Biochemist: The target is a glutathione peroxidase from Betaproteobacteria, possibly just one domain of it. Its sequence is: MTDTPARPEMPDRLSTDPRSPHHVRAIFEHDIGIRFNGKDRGDVAEYCISEGWIRVPAGKTVDRKGQPLLIKLKGTVEAYYR

The starting binder is an antibody Fv: VH: QVQLQESGPGLVKPSETLSLTCTVSGGSINKYWLYWGWIRQPPGKGLEWIGSIDYRGITAYNPSLKSRVTISVDTSKNQFSLKMNSMTAADTAVYYCARGLRSDGSFLGGSGGHYFSYWGQGTLVTVSS VL: QSALTQPPSVSGAPGQRVAISCTGSSANIGAGYKVHWYQQLPRTAPKLLIYGNNERYSGVPDRFSGSQSGTSASLVITGLQPEDEADYFCQSFDRSLEALVFGTGTKVTVL

Where does it sit?

Structural biologist: Across the target's loops around T16, D43 and P68, a helical stretch including R25, F28 and E29, and strand residues such as I32. Target residues have no prefix, while H: and L: mark the heavy and light chains, each numbered sequentially. All structures and outcomes here are computed, and none has been tested experimentally. Each candidate is compared with its parent, the best design so far.

Biochemist: Take H:D104Y, in CDR-H3, where the aspartate only grazes P18.

Structural biologist: Computed binding goes down sharply. No reliable pose emerges, and losing so faint a contact does not explain why.

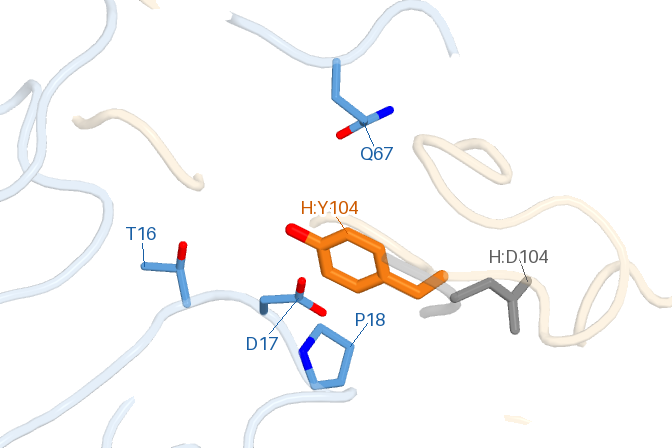
H:D104Y near T16, D17, P18 and Q67, with the old side chain gray, the new one orange and target residues blue. Here and below, any dashes link polar atoms that lie close in one sampled model; the text goes by what most predictions agree on, which may be fewer bonds.

Biochemist: What about H:Y32H with H:F107L? The CDR-H1 tyrosine lies against T16, D43, V44, A45, P57 and P68, with a backbone hydrogen bond to G42. The CDR-H3 phenylalanine rests on G66, Q67 and P68.

Structural biologist: This candidate is far inferior by the score and cannot be placed confidently. Both substitutions shrink well-packed aromatics, so lost packing is plausible, but either could be responsible.

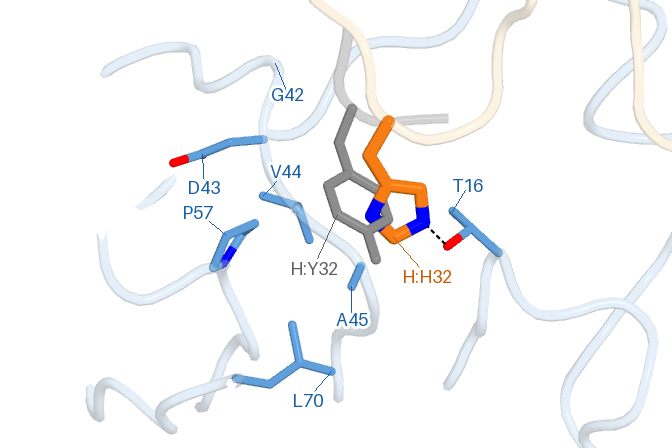
H:Y32H among T16, G42, D43, V44, A45, P57 and L70.

Biochemist: And H:L101Y? That CDR-H3 leucine just brushes F28.

Structural biologist: Computed binding goes down. The tyrosine hydrogen-bonds to the F28 backbone, but perhaps that does not repay fitting a larger, more polar group against the helix.

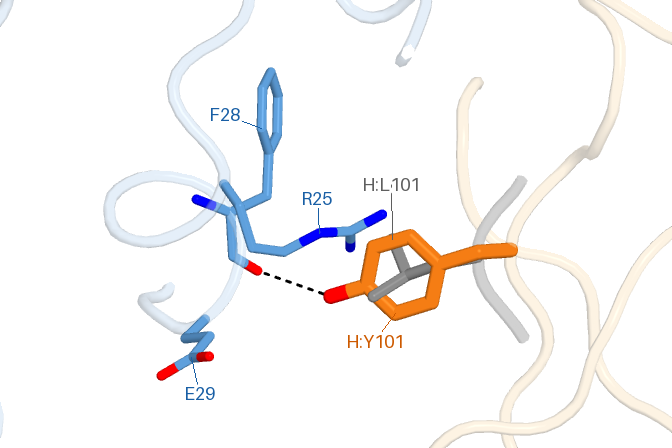
H:L101Y beside R25, F28 and E29.

Biochemist: Next is H:W33L with H:D104E. The CDR-H1 tryptophan packs against T16, F28, I32 and I34, and the aspartate grazes P18.

Structural biologist: The pair is inferior by the score, and the pose changes. The leucine only skims E29, H30 and D31, while the glutamate finds no lasting partner. I suspect leucine is too small for that largely hydrophobic patch, though the substitutions are not separated.

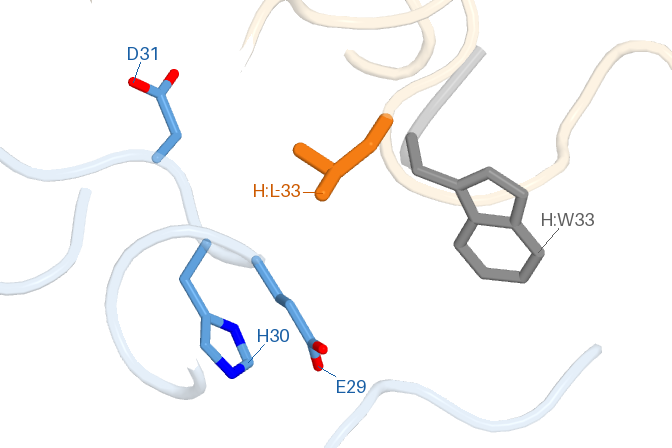
H:W33L near E29, H30 and D31, with the old binder laid onto the new pose.

Biochemist: How about H:R56E with H:S111F? In CDR-H2, the arginine has a backbone hydrogen bond with K60. In CDR-H3, the serine lightly touches K65.

Structural biologist: Computed binding goes down steeply, leaving no trustworthy pose. The old contacts cannot tell us whether charge reversal, added bulk or their combination is the cause.

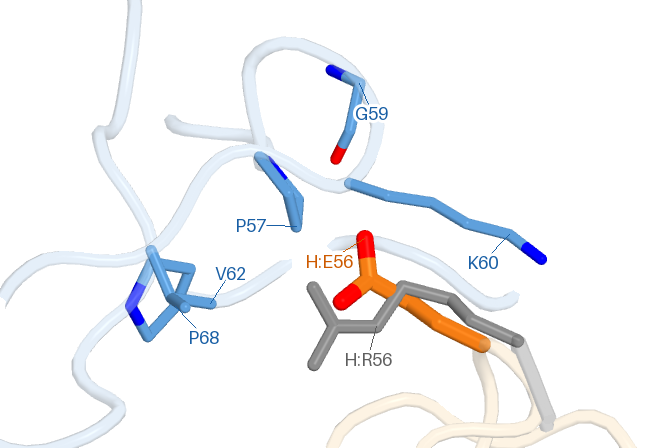
H:R56E near P57, G59, K60, V62 and P68, with the variant laid onto the earlier design's pose.

Biochemist: Consider H:Y55N with H:F107W. The CDR-H2 tyrosine leans on D43, and the phenylalanine covers G66, Q67 and P68.

Structural biologist: The score is about level. The asparagine hydrogen-bonds to the G42 backbone, and the tryptophan keeps the old contacts while reaching V62. H:R56 gains packing on P57, but H:Y32 loses T16, so gains and losses may cancel.

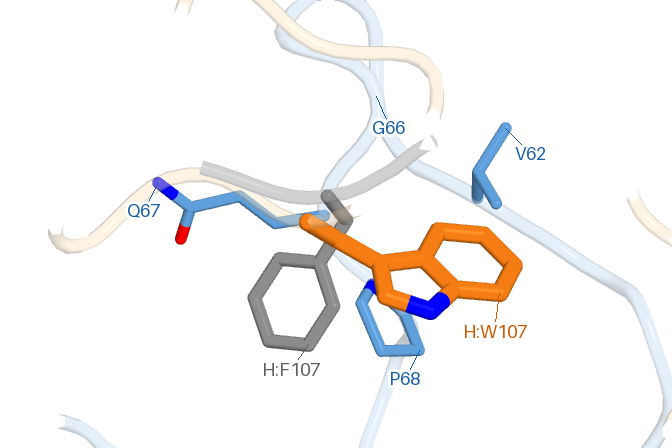
H:F107W against V62, G66, Q67 and P68.

Biochemist: What if H:D104Y comes with H:Y115D? These CDR-H3 residues are in glancing contact with P18 and R25, respectively.

Structural biologist: Computed binding goes up, and this candidate becomes the parent. H:D115 forms a salt bridge with R25, and H:Y104 packs on R19. H:L101 settles against R25 and H:R99 hydrogen-bonds to the E29 backbone, although H:K31 loses its salt bridge to D31 and H:R102 its packing on D17 and P18. Since H:D104Y alone does badly, H:Y115D makes the difference here, probably by pairing opposite charges.

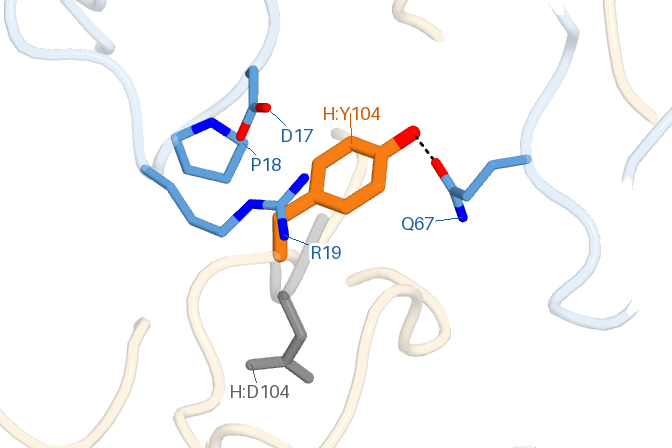
H:D104Y near D17, P18, R19 and Q67.

Biochemist: From that parent, take H:L101Q with H:S111T. The leucine now packs on R25 and F28, and the serine hydrogen-bonds to the K65 backbone.

Structural biologist: That is inferior by the score. The glutamine keeps R25 and hydrogen-bonds to E29 but gives up F28, while the threonine merely brushes K65 and Q67. New hydrogen bonds from H:R102 to T16 and L:S58 to the A6 backbone apparently cannot compensate. Together with the tyrosine result, this hints that H:101 prefers a nonpolar side chain, though the threonine may contribute.

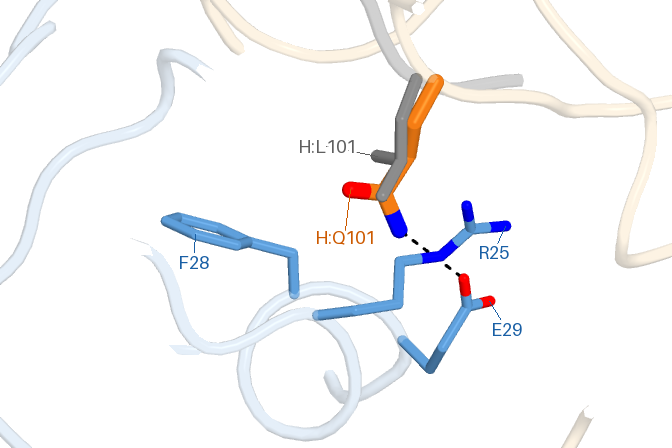
H:L101Q beside R25, F28 and E29.

Biochemist: And H:Y55N with L:Y57L? The heavy-chain tyrosine rests on D43, while the CDR-L2 tyrosine packs on E29 and hydrogen-bonds to it.

Structural biologist: Computed binding hardly moves. The asparagine grazes G42, the leucine skims R25 and E29, and H:R99 loses its bond to the E29 backbone. Neither tyrosine seems essential, unless opposing effects mask each other.

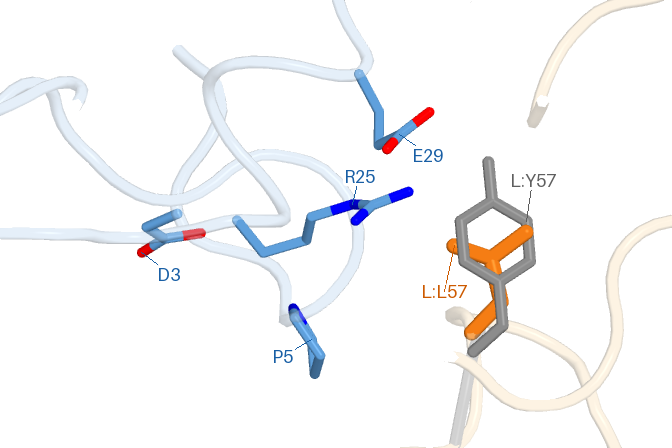
L:Y57L near D3, P5, R25 and E29.

Biochemist: What happens with H:Y104E and H:S111F? The tyrosine lies on R19, and the serine bonds to the K65 backbone.

Structural biologist: The candidate roughly ties with the parent. The glutamate has only faint contact with P18 and R19, as does the phenylalanine with K65. The old contacts therefore look dispensable, and H:S111F is tolerated in this setting.

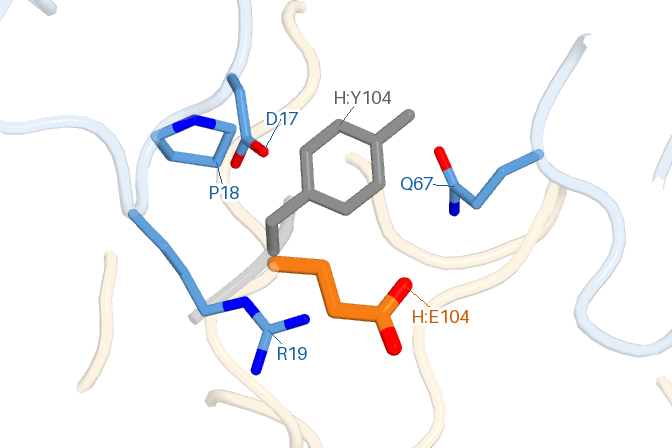
H:Y104E near D17, P18, R19 and Q67.

Biochemist: Now H:K31E with H:Y104H. The CDR-H1 lysine hydrogen-bonds to the I32 backbone and sits near the similarly charged R82. The tyrosine packs on R19.

Structural biologist: Computed binding goes down. The glutamate loses the I32 bond and lies close to D31, another acid. The histidine just brushes P18 and R19, while H:R102 gains hydrogen bonds to T16. Repulsion from D31 is a likely cause, but it is not isolated.

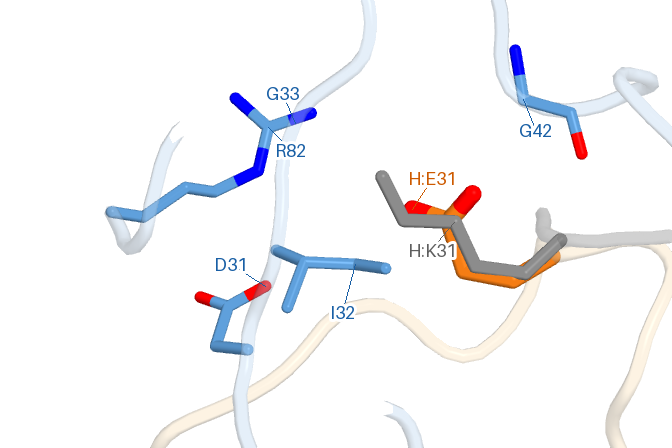
H:K31E near D31, I32, G33, G42 and R82.

Biochemist: Then what of H:K31R with L:Y57L? Again, the lysine bonds to the I32 backbone near R82, and the tyrosine packs and hydrogen-bonds with E29.

Structural biologist: This pair is superior by the score, so both substitutions carry forward. The arginine keeps the I32 bond and makes a salt bridge with D31, despite R82 remaining close. The leucine skims R25 and E29, and H:R99 again loses its E29 backbone bond. Arginine's long reach and spread-out charge may suit D31, though neither substitution is tried alone.

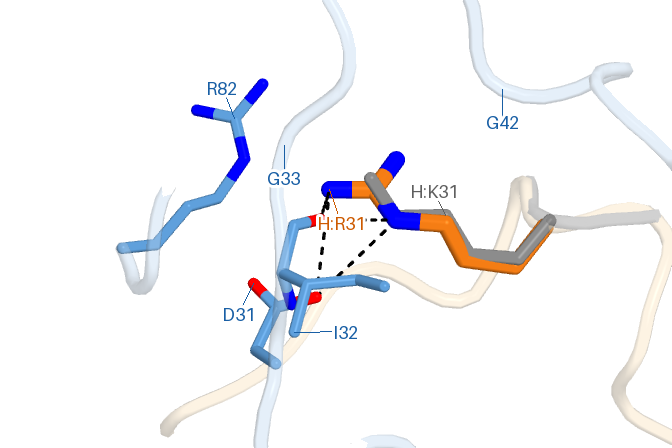
H:K31R near D31, I32, G33, G42 and R82.

Biochemist: How does H:R56E fare by itself? In this parent, the arginine only grazes G59 and K60.

Structural biologist: Computed binding goes up, giving a new parent. The glutamate makes no consistent target contact, so contacts do not explain the gain. Removing a positive charge near K60 might help, but the poor result alongside H:S111F in the starting design suggests that context matters.

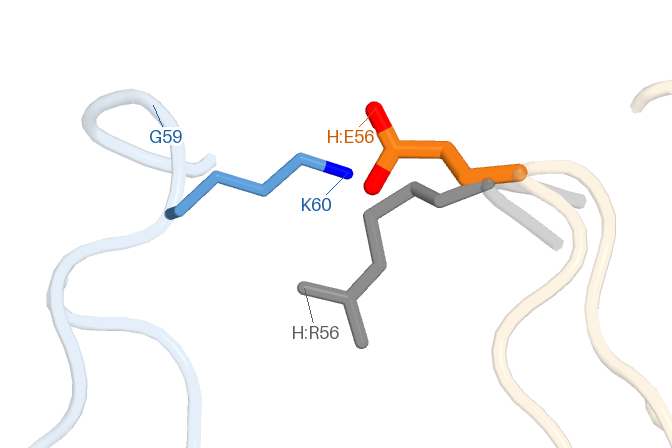
H:R56E near G59 and K60.

Biochemist: And H:Y104E alone? The tyrosine now packs against D17, R19 and Q67.

Structural biologist: Computed binding is essentially unchanged, and the tyrosine stays. The glutamate only brushes Q67, but H:I58 gains packing on K60 and H:S106 a backbone hydrogen bond with G66. Those may offset the lost ring contacts.

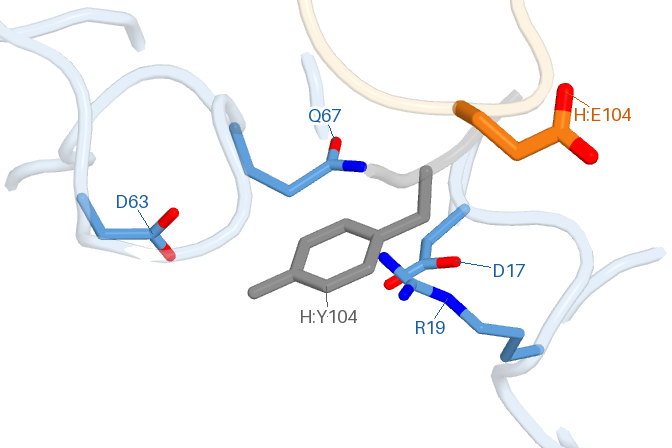
H:Y104E near D17, R19, D63 and Q67.

Biochemist: Take H:S103Y with L:Y51G. The CDR-H3 serine lightly touches P18 and Q67, and the framework tyrosine packs on R25.

Structural biologist: The result is inferior by the score. H:Y103 packs on P18, with other gains at D31, P68 and Q67, but the glycine scarcely reaches R25 and H:S117 loses its hydrogen bond to E29. Weaker support for the helix is a plausible reason, though either substitution could matter.

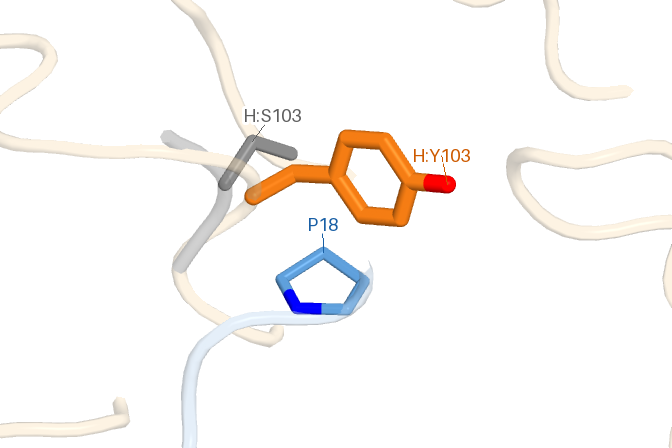
H:S103Y beside P18.

Biochemist: What about H:D115I, replacing the aspartate that forms a salt bridge with R25?

Structural biologist: Computed binding goes down by a large margin. The isoleucine has no stable target contact. H:R99 also loses a salt bridge to E29, H:L101 its packing on F28, and H:Y104 its packing on R19. The charge pair with R25 therefore seems to hold much of CDR-H3 in place.

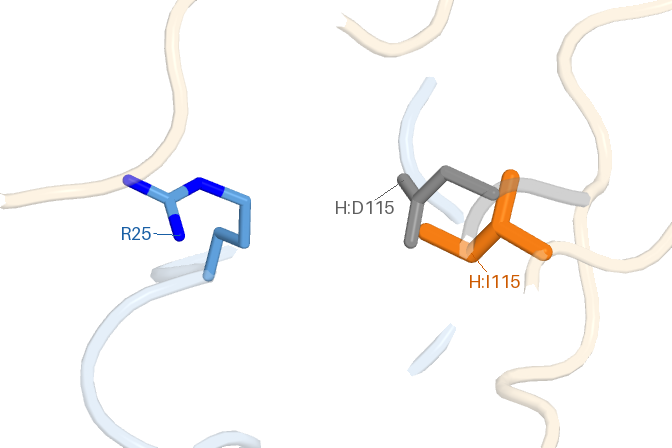
H:D115I beside R25.

Biochemist: Which design comes out best overall?

Structural biologist: The one carrying H:K31R, H:R56E, H:D104Y, H:Y115D and L:Y57L. It is far superior to the start by the score, and its predicted interface is confident. Its sequence is: VH: QVQLQESGPGLVKPSETLSLTCTVSGGSINRYWLYWGWIRQPPGKGLEWIGSIDYEGITAYNPSLKSRVTISVDTSKNQFSLKMNSMTAADTAVYYCARGLRSYGSFLGGSGGHDFSYWGQGTLVTVSS VL: QSALTQPPSVSGAPGQRVAISCTGSSANIGAGYKVHWYQQLPRTAPKLLIYGNNERLSGVPDRFSGSQSGTSASLVITGLQPEDEADYFCQSFDRSLEALVFGTGTKVTVL

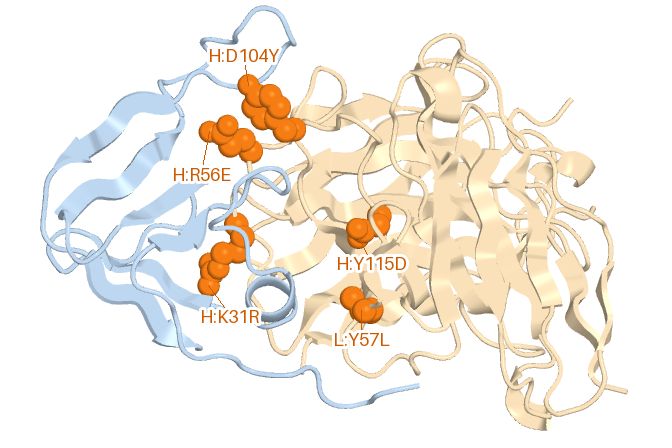
The whole final complex, with the target pale blue, the binder pale orange and side chains that differ from the start as orange spheres.

Biochemist: So what does this target want from a binder?

Structural biologist: The predictions most clearly favor an acid at H:115, facing R25. Around it, they favor leucine at H:101 against R25 and F28, and probably an aromatic at L:51, while H:R99, H:S117 and H:Y118 engage E29. In CDR-H1, they point to arginine at H:31 for D31 and the I32 backbone, tyrosine at H:32 against T16, D43, A45 and P57, and tryptophan at H:33 over F28, I32 and I34. That evidence comes from paired substitutions and is less certain.

H:55 and L:57 look more forgiving. In the later parents, H:104 accepts tyrosine or glutamate, and glutamate is favored at H:56. The predictions argue against a hydrophobic residue at H:115, tyrosine or glutamine at H:101, an acid facing D31, and shrinking the aromatics of CDR-H1.